# Shaping a nanobody against a DUF1934 protein

The target is a DUF1934 domain-containing protein from the Terrabacteria group. Its binding site is a largely hydrophobic surface of β-strands, with polar residues and several loops also taking part. Every structure and outcome here is a prediction, and none rests on a binding measurement.

Target sequence: MNEKVRVYIEGIVRDGDDISPITTKAVGVYRNFKGRHIIRYKEPENEENKASINTIKISSGQVEMIKKGENSTHMVFDLSKQTYSSYDTPYGSLNFQINTSRINIEEKVREINIHMEYTLSLNDSHISDNQLIIKVTSN

Starting nanobody: QLQLVESGGGLVQAGGSLRLSCTASGSHIGMGWFRQGPGKEREFVAYILRIDGSTYYADSVKGRFTISRDNAKNTLYLQMNSLKSEDTAVYYCAALKIGYNAIVVWGKGTRVTVSS

Backbone model:
């Protein structure tokens, strides 16, 4: 069963003294499949990016974020282990290490709130400290 | 807000050399050069990763072009040697920011014309 939802994502990237917020607001579709929350949403084309189709998969202890478009991304957040995530960029495919220190998931009747904290590294070299806030709401 | 300013384009004879510069006004995880020739799609030229200075080149420019950077000035360089007519293009600086998403920031471009 598909349900229409609003999706709000705020990413805070801390790279030394540089703090860069990235915000997305979209409308999408929610479904529950075998206890797993699955959110699919489309991001329209803008000045910086082509249109994309995006999926968020939420299960106990793991969040997965998948972007399909001109530049595809696949991120996995897992409290129990280091994960590897891919970014397809105009420069080629980059594979990053993700170490997740926090995943808080709050499930309410019409709302799912996720707060994650993680580090991003490449070839064992630290790149950034990150926070990710995801809010999914239905009418 | 990350912005990119390119310079160094111009007219040069085949076999000659030219150096492009691009200055960034913010943080990024790497910078590179793309080019768009007449009637062609924009294509990758070269990239340098901030963390370890790793470089990547398109096969068509290997051995002729050298990418480098000055971290103190947040400036990217492309040294183009042994230029050929097929190198004629608008050269674009690009910077990559990575968060939960990949964002590419583009410069306005600088024209390079290689005459025979």
């Amino acid at each position: 069963m598909n349900e229409k939802v609003r999706v709000y994502i705020e990413g805070i990237v801390r790279d030394g003294d540089d703090i860069s917020p990235i915000t997305t607001k979209a409308v999408g579709v929610y479904r529950n499949f075998k206890g797993r929350h699955i959110i699919r949403y489309k991001e329209p084309e803008n000045e910086e990016n082509k249109a994309s189709i995006n999926t968020i998969k939420i299960s106990s202890g793991q969040v997965e974020m998948i972007k399909k478009g001109e530049n595809s991304t696949h991120m996995v957040f897992d409290l129990s282990k280091q994960t590897y995530s891919s970014y397809d960029t105009p420069y080629g495919s980059l594979n990053f290490q993700i170490n997740t220190s926090r995943i808080n998931i709050e499930e309410k009747v019409r709302e799912i709130n996720i707060h994650m904290e993680y580090t991003l590294s490449l070839n064992d070299s630290h790149i950034s400290d990150n926070q990710l806030i995801i809010k999914v709401t239905s009418n | 807000q990350l912005q990119l300013v390119e310079s160094g384009g111009g007219l040069v004879q085949a076999g000659g050399s030219l150096r492009l510069s691009c200055t960034a006004s913010g943080s990024h995880i790497g910078m590179g050069w793309f080019r768009q020739g007449p009637g062609k799609e924009r294509e990758f030229v070269a990239y340098i990763l901030r963390i370890d200075g790793s470089t990547y080149y398109a096969d068509s420019v290997k051995g002729r072009f050298t990418i480098s950077r000055d971290n103190a000035k947040n400036t990217l360089y492309l040294q183009m040697n042994s230029l050929k007519s097929e190198d004629t293009a608008v050269y674009y600086c690009a910077a990559l920011k990575i968060g939960y998403n990949a964002i590419v920031v583009w410069g306005k471009g600088t024209r390079v014309t290689v005459s025979s």

Numbering runs sequentially along each chain and follows no antibody scheme. Mutated residues always belong to the binder, and the partners they touch to the target. Each trial is compared with the baseline, the best design so far.

## 1. Y100V and V104M

Binder Y100 sits among target I9, G11, I22, M65 and L132 and hydrogen-bonds to T24, while V104 touches P90. What do Y100V and V104M do?

They are predicted to destabilize the complex greatly and are dropped. No reliable binding arrangement emerges. Valine is probably too short for the tyrosine's pocket, though V104M may contribute.

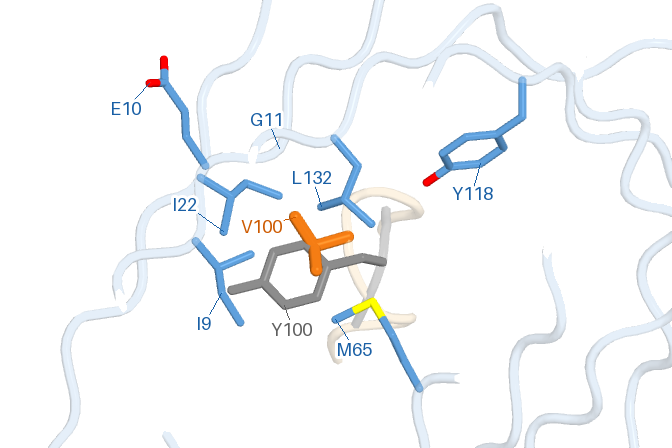
Y100V beside target I9, M65 and L132, with the old side chain gray, the new one orange and target residues blue. Each close-up shows one of several predicted models, with close polar atoms joined by dashes; the text goes by what most predictions agree on, which may be fewer bonds.

## 2. A102I and V104E

With A102 against target Y87 and V104 against P90, how do A102I and V104E fare?

A predicted gain makes this the baseline. I102 spans T73, Y87 and F96, and E104 hydrogen-bonds to N71 and Y87. Either the broader packing or the new bonds could be responsible.

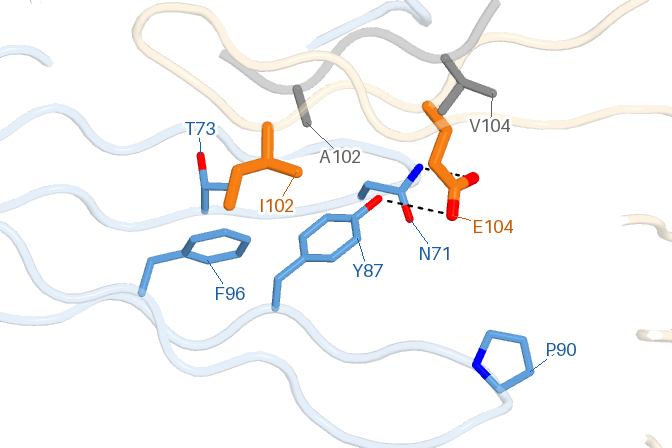
A102I and V104E near target N71, T73, Y87 and F96.

## 3. G26I and Y47N

G26 grazes target D18, and Y47 rests on Y91. What follows from G26I and Y47N?

The result is a predicted loss, so the baseline stays. N47 still meets Y91, I26 finds no lasting partner, and binder S27 loses its backbone bond to D18. Replacing a flexible glycine or removing an aromatic ring may be the cost.

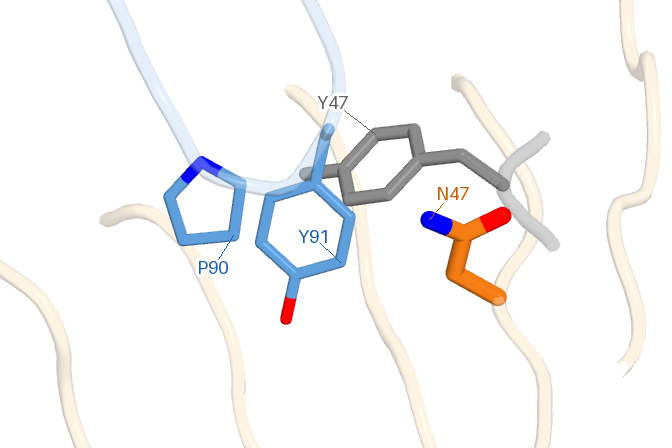
Y47N beside target P90 and Y91.

## 4. N101S

N101 touches target K67 and hydrogen-bonds to T73. How does N101S compare?

It is predicted to stabilize the complex and is carried forward. Serine only brushes K67, T73 and M75, but binder Y47 gains a hydrogen bond to Y91, and binder K97 a salt bridge with D18. A smaller residue may let the binder settle better.

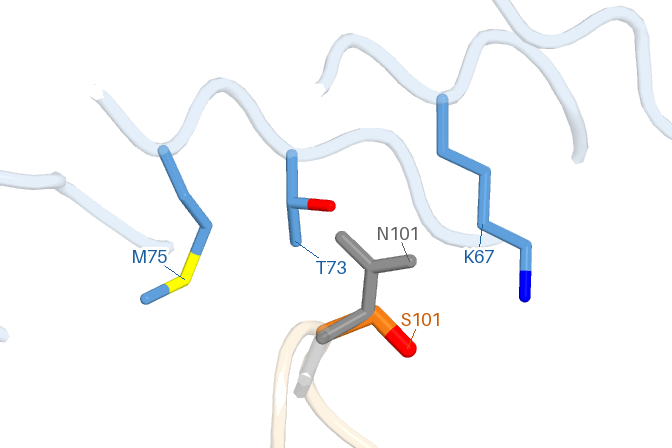
N101S near target K67, T73 and M75.

## 5. L49V and I102Y

L49 leans on target L122, and I102 on T73, Y87 and F96. What comes of L49V with I102Y?

A large predicted loss rules the pair out. V49 scarcely reaches L94 and L122, and Y102 trades the old partners for N71. Valine may be too short and tyrosine too bulky for their respective patches.

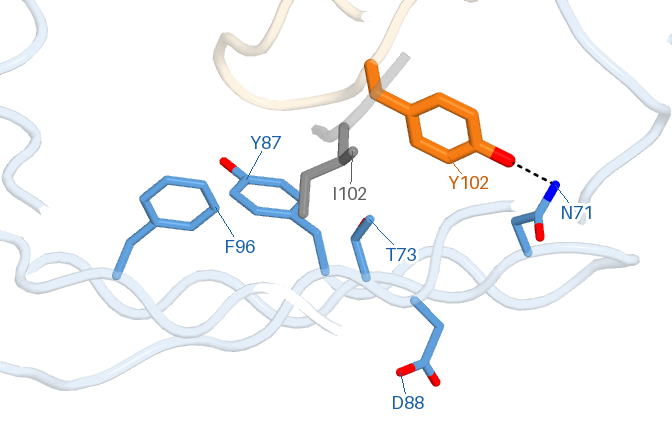
I102Y among target N71, T73, Y87 and F96.

## 6. G99D, I103V and E104A

G99 makes a backbone hydrogen bond to target Y118, I103 touches I22, and E104 hydrogen-bonds to Y87. What happens with G99D, I103V and E104A?

Together they are predicted to destabilize the complex severely, and none is kept. The binder shifts: D99 meets I22, V103 makes only faint contacts, and A104 holds Y87 through packing and a backbone bond. Placing a charge beside hydrophobic I22 is one plausible cause.

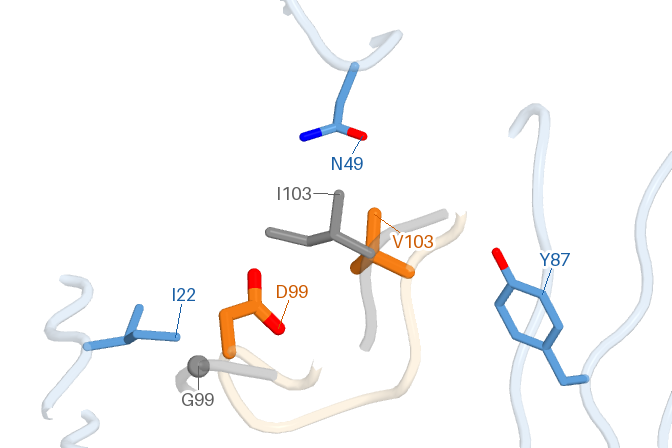
G99D and I103V near target I22, N49 and Y87, with the old binder overlaid on the new pose.

## 7. I102A

I102 contacts target T73, Y87 and F96. What does reverting it through I102A do?

Predicted stability is essentially unchanged, and the baseline retains I102. Alanine touches only Y87, so the extra packing seems dispensable here. This hints that V104E drives the gain in trial 2, although the background differs.

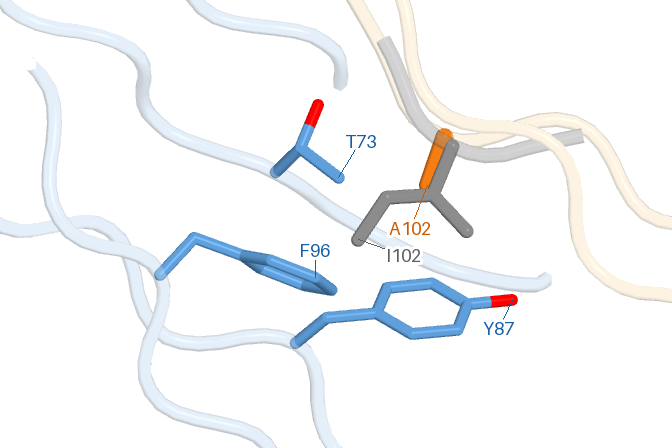
I102A beside target T73, Y87 and F96.

## 8. I29T

I29 lies against target F96 and I127. How does the complex respond to I29T?

The predicted loss is large, and isoleucine stays. Threonine loses F96 and only skims I127. Its hydroxyl probably suits these nonpolar neighbors poorly.

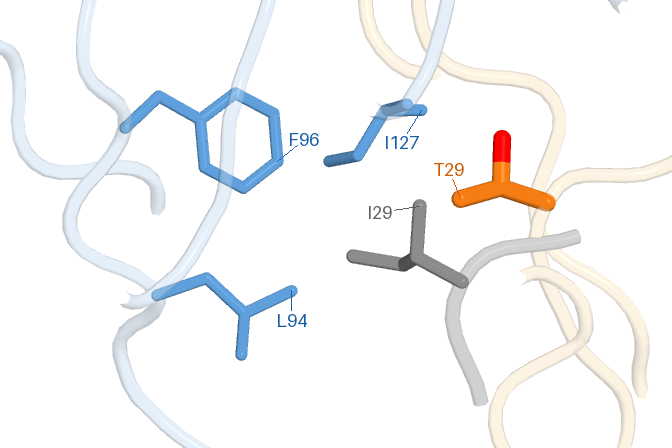
I29T near target L94, F96 and I127.

## 9. I29V, I51V and I103T

I29 touches target F96 and I127, I51 touches L122 and S125, and I103 touches I22. Where do I29V, I51V and I103T lead?

They are predicted to stabilize the complex and enter the baseline. Both valines keep those partners, while T103 leaves I22 and grazes N49 and K67. New hydrogen bonds join binder D52 to N123 and the Y100 backbone to Y118. No single mutation can be credited, but since valine is about threonine's size, polarity looks like the problem in trial 8.

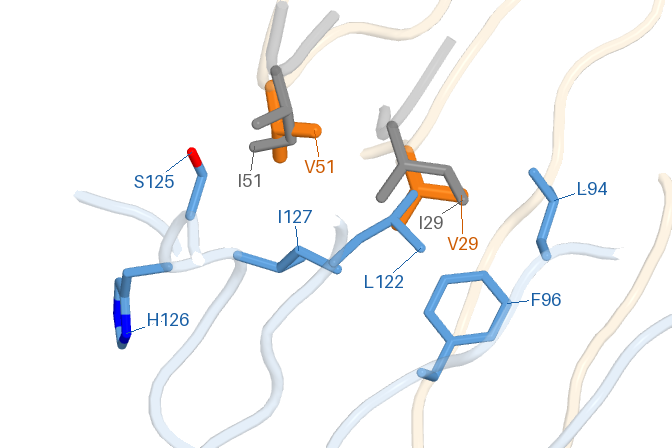
I51V and I29V near target F96, L122, S125 and I127.

## 10. D52H, Y56H and Y100F

D52 hydrogen-bonds to target N123, Y56 rests on Y91, and Y100 bonds to T24 within its pocket. What do D52H, Y56H and Y100F bring?

They bring a large predicted loss and are discarded. H52 bonds to S125 instead, H56 lets go of Y91, and F100 stays in the pocket without the T24 and Y118 bonds. The missing hydroxyl may matter, but so may the histidines.

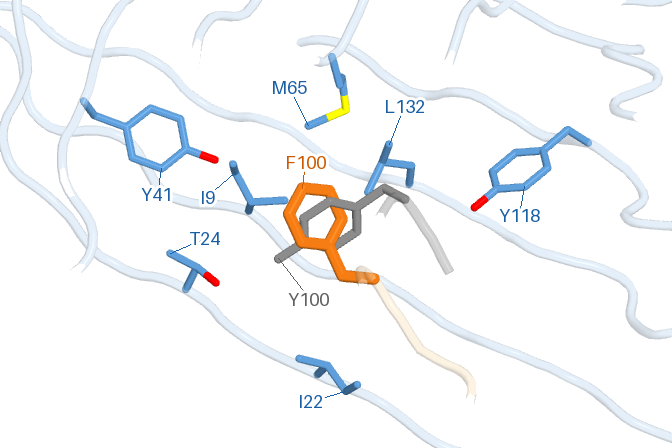
Y100F among target I9, I22, T24, M65 and L132.

## 11. V29W

V29 sits against target F96 and I127. What is the effect of V29W?

Tryptophan is predicted to destabilize the complex sharply, so valine remains. W29 touches V13 and I127 but no longer F96, suggesting that the ring is too large for the original space.

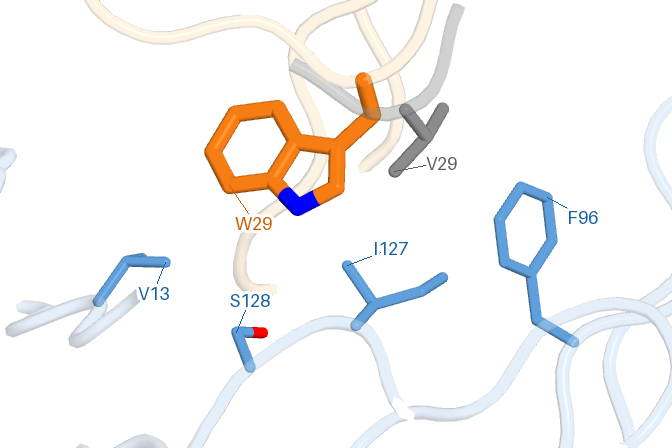
V29W near target V13, F96 and I127.

## 12. Y47H and E104M

Y47 contacts target Y91, and E104 hydrogen-bonds to Y87. How do Y47H and E104M perform?

A predicted loss leaves the baseline in place. H47 keeps Y91 and adds a hydrogen bond to it, whereas M104 merely brushes E48 and Y87. Binder G99 and Y100 also lose their backbone bonds to Y118. The lost bonds may outweigh the new one.

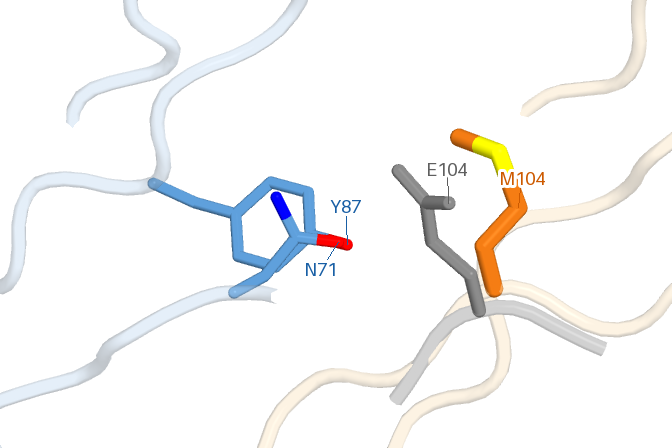
E104M beside target N71 and Y87.

## 13. Y56A and Y100T

Y56 meets target Y91, while Y100 touches I9, M65 and L132 and bonds to T24 and Y118. What results from Y56A and Y100T?

The pair is rejected after a large predicted loss. A56 hardly reaches Y91, and T100 retains only I9 and L132. Removing both rings probably leaves the interface underfilled.

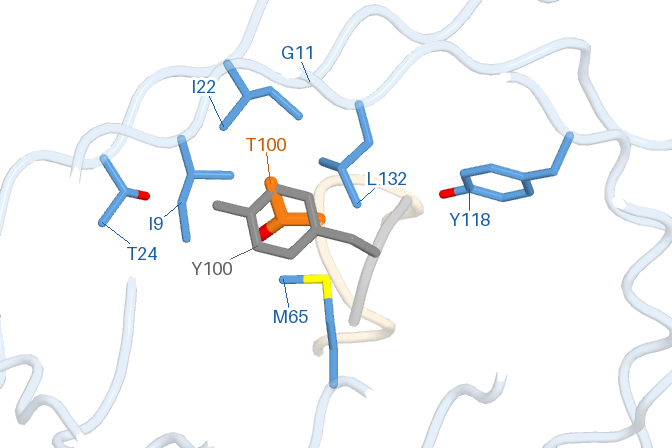
Y100T among target I9, T24, M65 and L132.

## 14. D52R, T103N and E104D

D52 and E104 hydrogen-bond to target N123 and Y87 respectively, and T103 skims N49 and K67. What changes with D52R, T103N and E104D?

These are predicted to destabilize the complex greatly and are set aside. N103 gains a bond to K67, but R52 has no consistent partner and D104 only grazes Y87. Aspartate may lack the necessary reach, and the charge reversal at 52 could add to the cost.

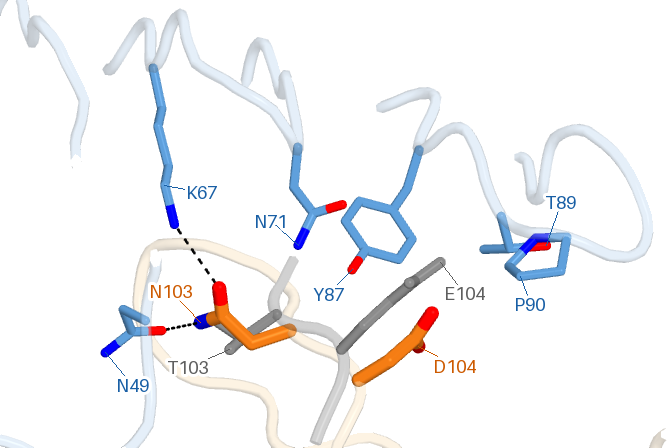
E104D and T103N near target N49, K67 and Y87.

## 15. R50T, I102A and T103I

R50 forms a salt bridge with target D15, I102 touches T73, Y87 and F96, and T103 grazes N49 and K67. How do R50T, I102A and T103I fare?

The outcome is a predicted loss, and the baseline holds. T50 loses D15, A102 keeps only Y87, and I103 regains I22. Since I102A alone is neutral in trial 7, the broken salt bridge is a likelier cause, possibly along with T103I.

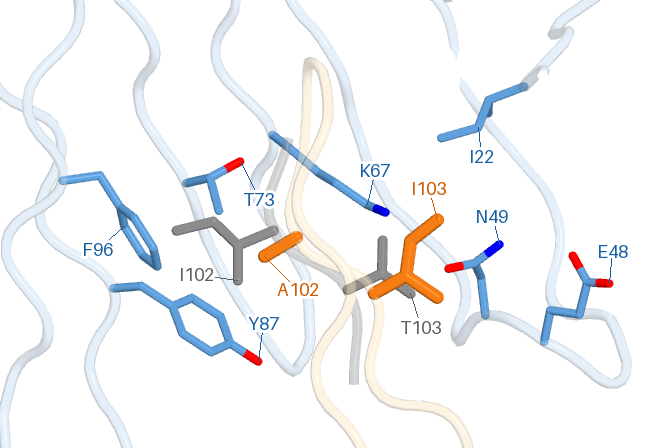
I102A and T103I near target I22, T73, Y87 and F96.

## 16. S27Y and R50K

S27 hydrogen-bonds to target D15 and, through its backbone, D18, while R50 pairs with D15. What do S27Y and R50K yield?

They yield a predicted gain and join the baseline. Y27 gives up those hydrogen bonds to lie against V13 and D15, and K50 preserves the salt bridge. The ring's added surface may help, though the two mutations are not tested separately.

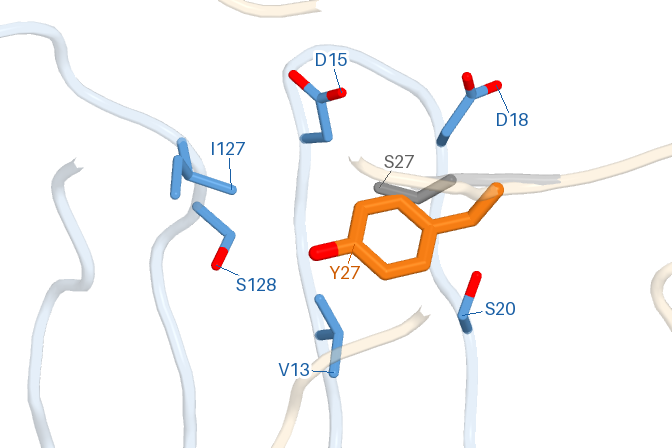
S27Y beside target V13, D15 and D18.

## 17. S54Y, Y56F and T103I

S54 lightly touches target N123, Y56 rests on Y91, and T103 skims N49. What follows from S54Y, Y56F and T103I?

They are predicted to destabilize the complex and are not adopted. Y54 finds no steady partner, F56 keeps Y91, and I103 grazes I22 and N49. These small contact changes do not explain the loss.

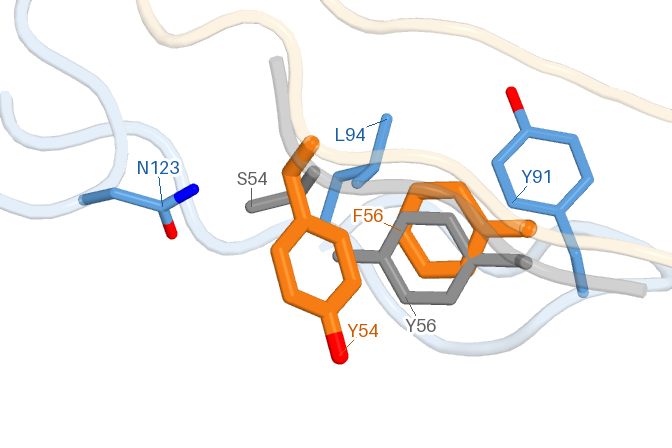
Y56F and S54Y near target Y91, L94 and N123.

## What the predictions favor

The best design comes from trial 16 and shows a large predicted gain over the start, with a confidently modelled interface. It carries S27Y, I29V, R50K, I51V, N101S, A102I, I103T and V104E.

Final nanobody: QLQLVESGGGLVQAGGSLRLSCTASGYHVGMGWFRQGPGKEREFVAYILKVDGSTYYADSVKGRFTISRDNAKNTLYLQMNSLKSEDTAVYYCAALKIGYSITEVWGKGTRVTVSS

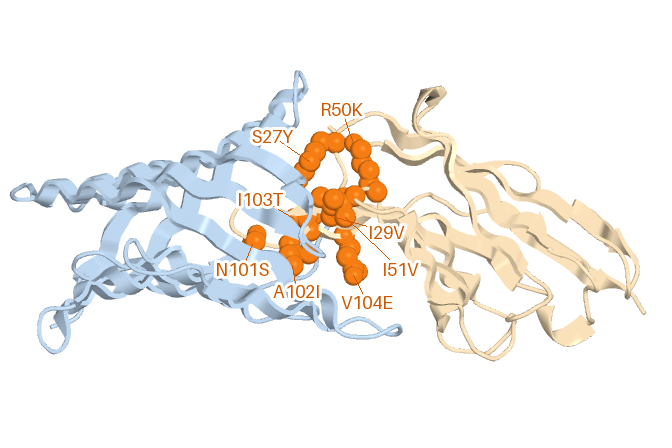
The final complex, with the target pale blue, the binder pale orange and side chains that differ from the start as orange spheres.

The predictions favor tyrosine at binder position 100, filling the pocket around target I9, M65 and L132 and bonding to T24. Every replacement accompanies a large predicted loss, though always alongside other mutations. Position 29 calls for a modest aliphatic side chain, valine or isoleucine, against target F96 and I127. Binder L49, V51 and I98 extend the hydrophobic contact, and the rings of binder F44, Y47 and Y56 gather around target Y91.

Among polar contacts, the favored designs have a positive charge at 50 for target D15, glutamate at 104 for Y87, aspartate at 52 for N123 and glycine at 99 for a backbone bond to Y118. Serine is preferred to asparagine at 101, tyrosine fits at 27 and threonine at 103, and 102 accepts alanine or isoleucine.

The predictions argue most directly against a polar or oversized residue at 29. Combined mutations also caution against shrinking Y100, stripping the rings around target Y91, placing a charge at 99 or a bulky ring at 102, and giving up the side-chain bonds to target D15 and Y87.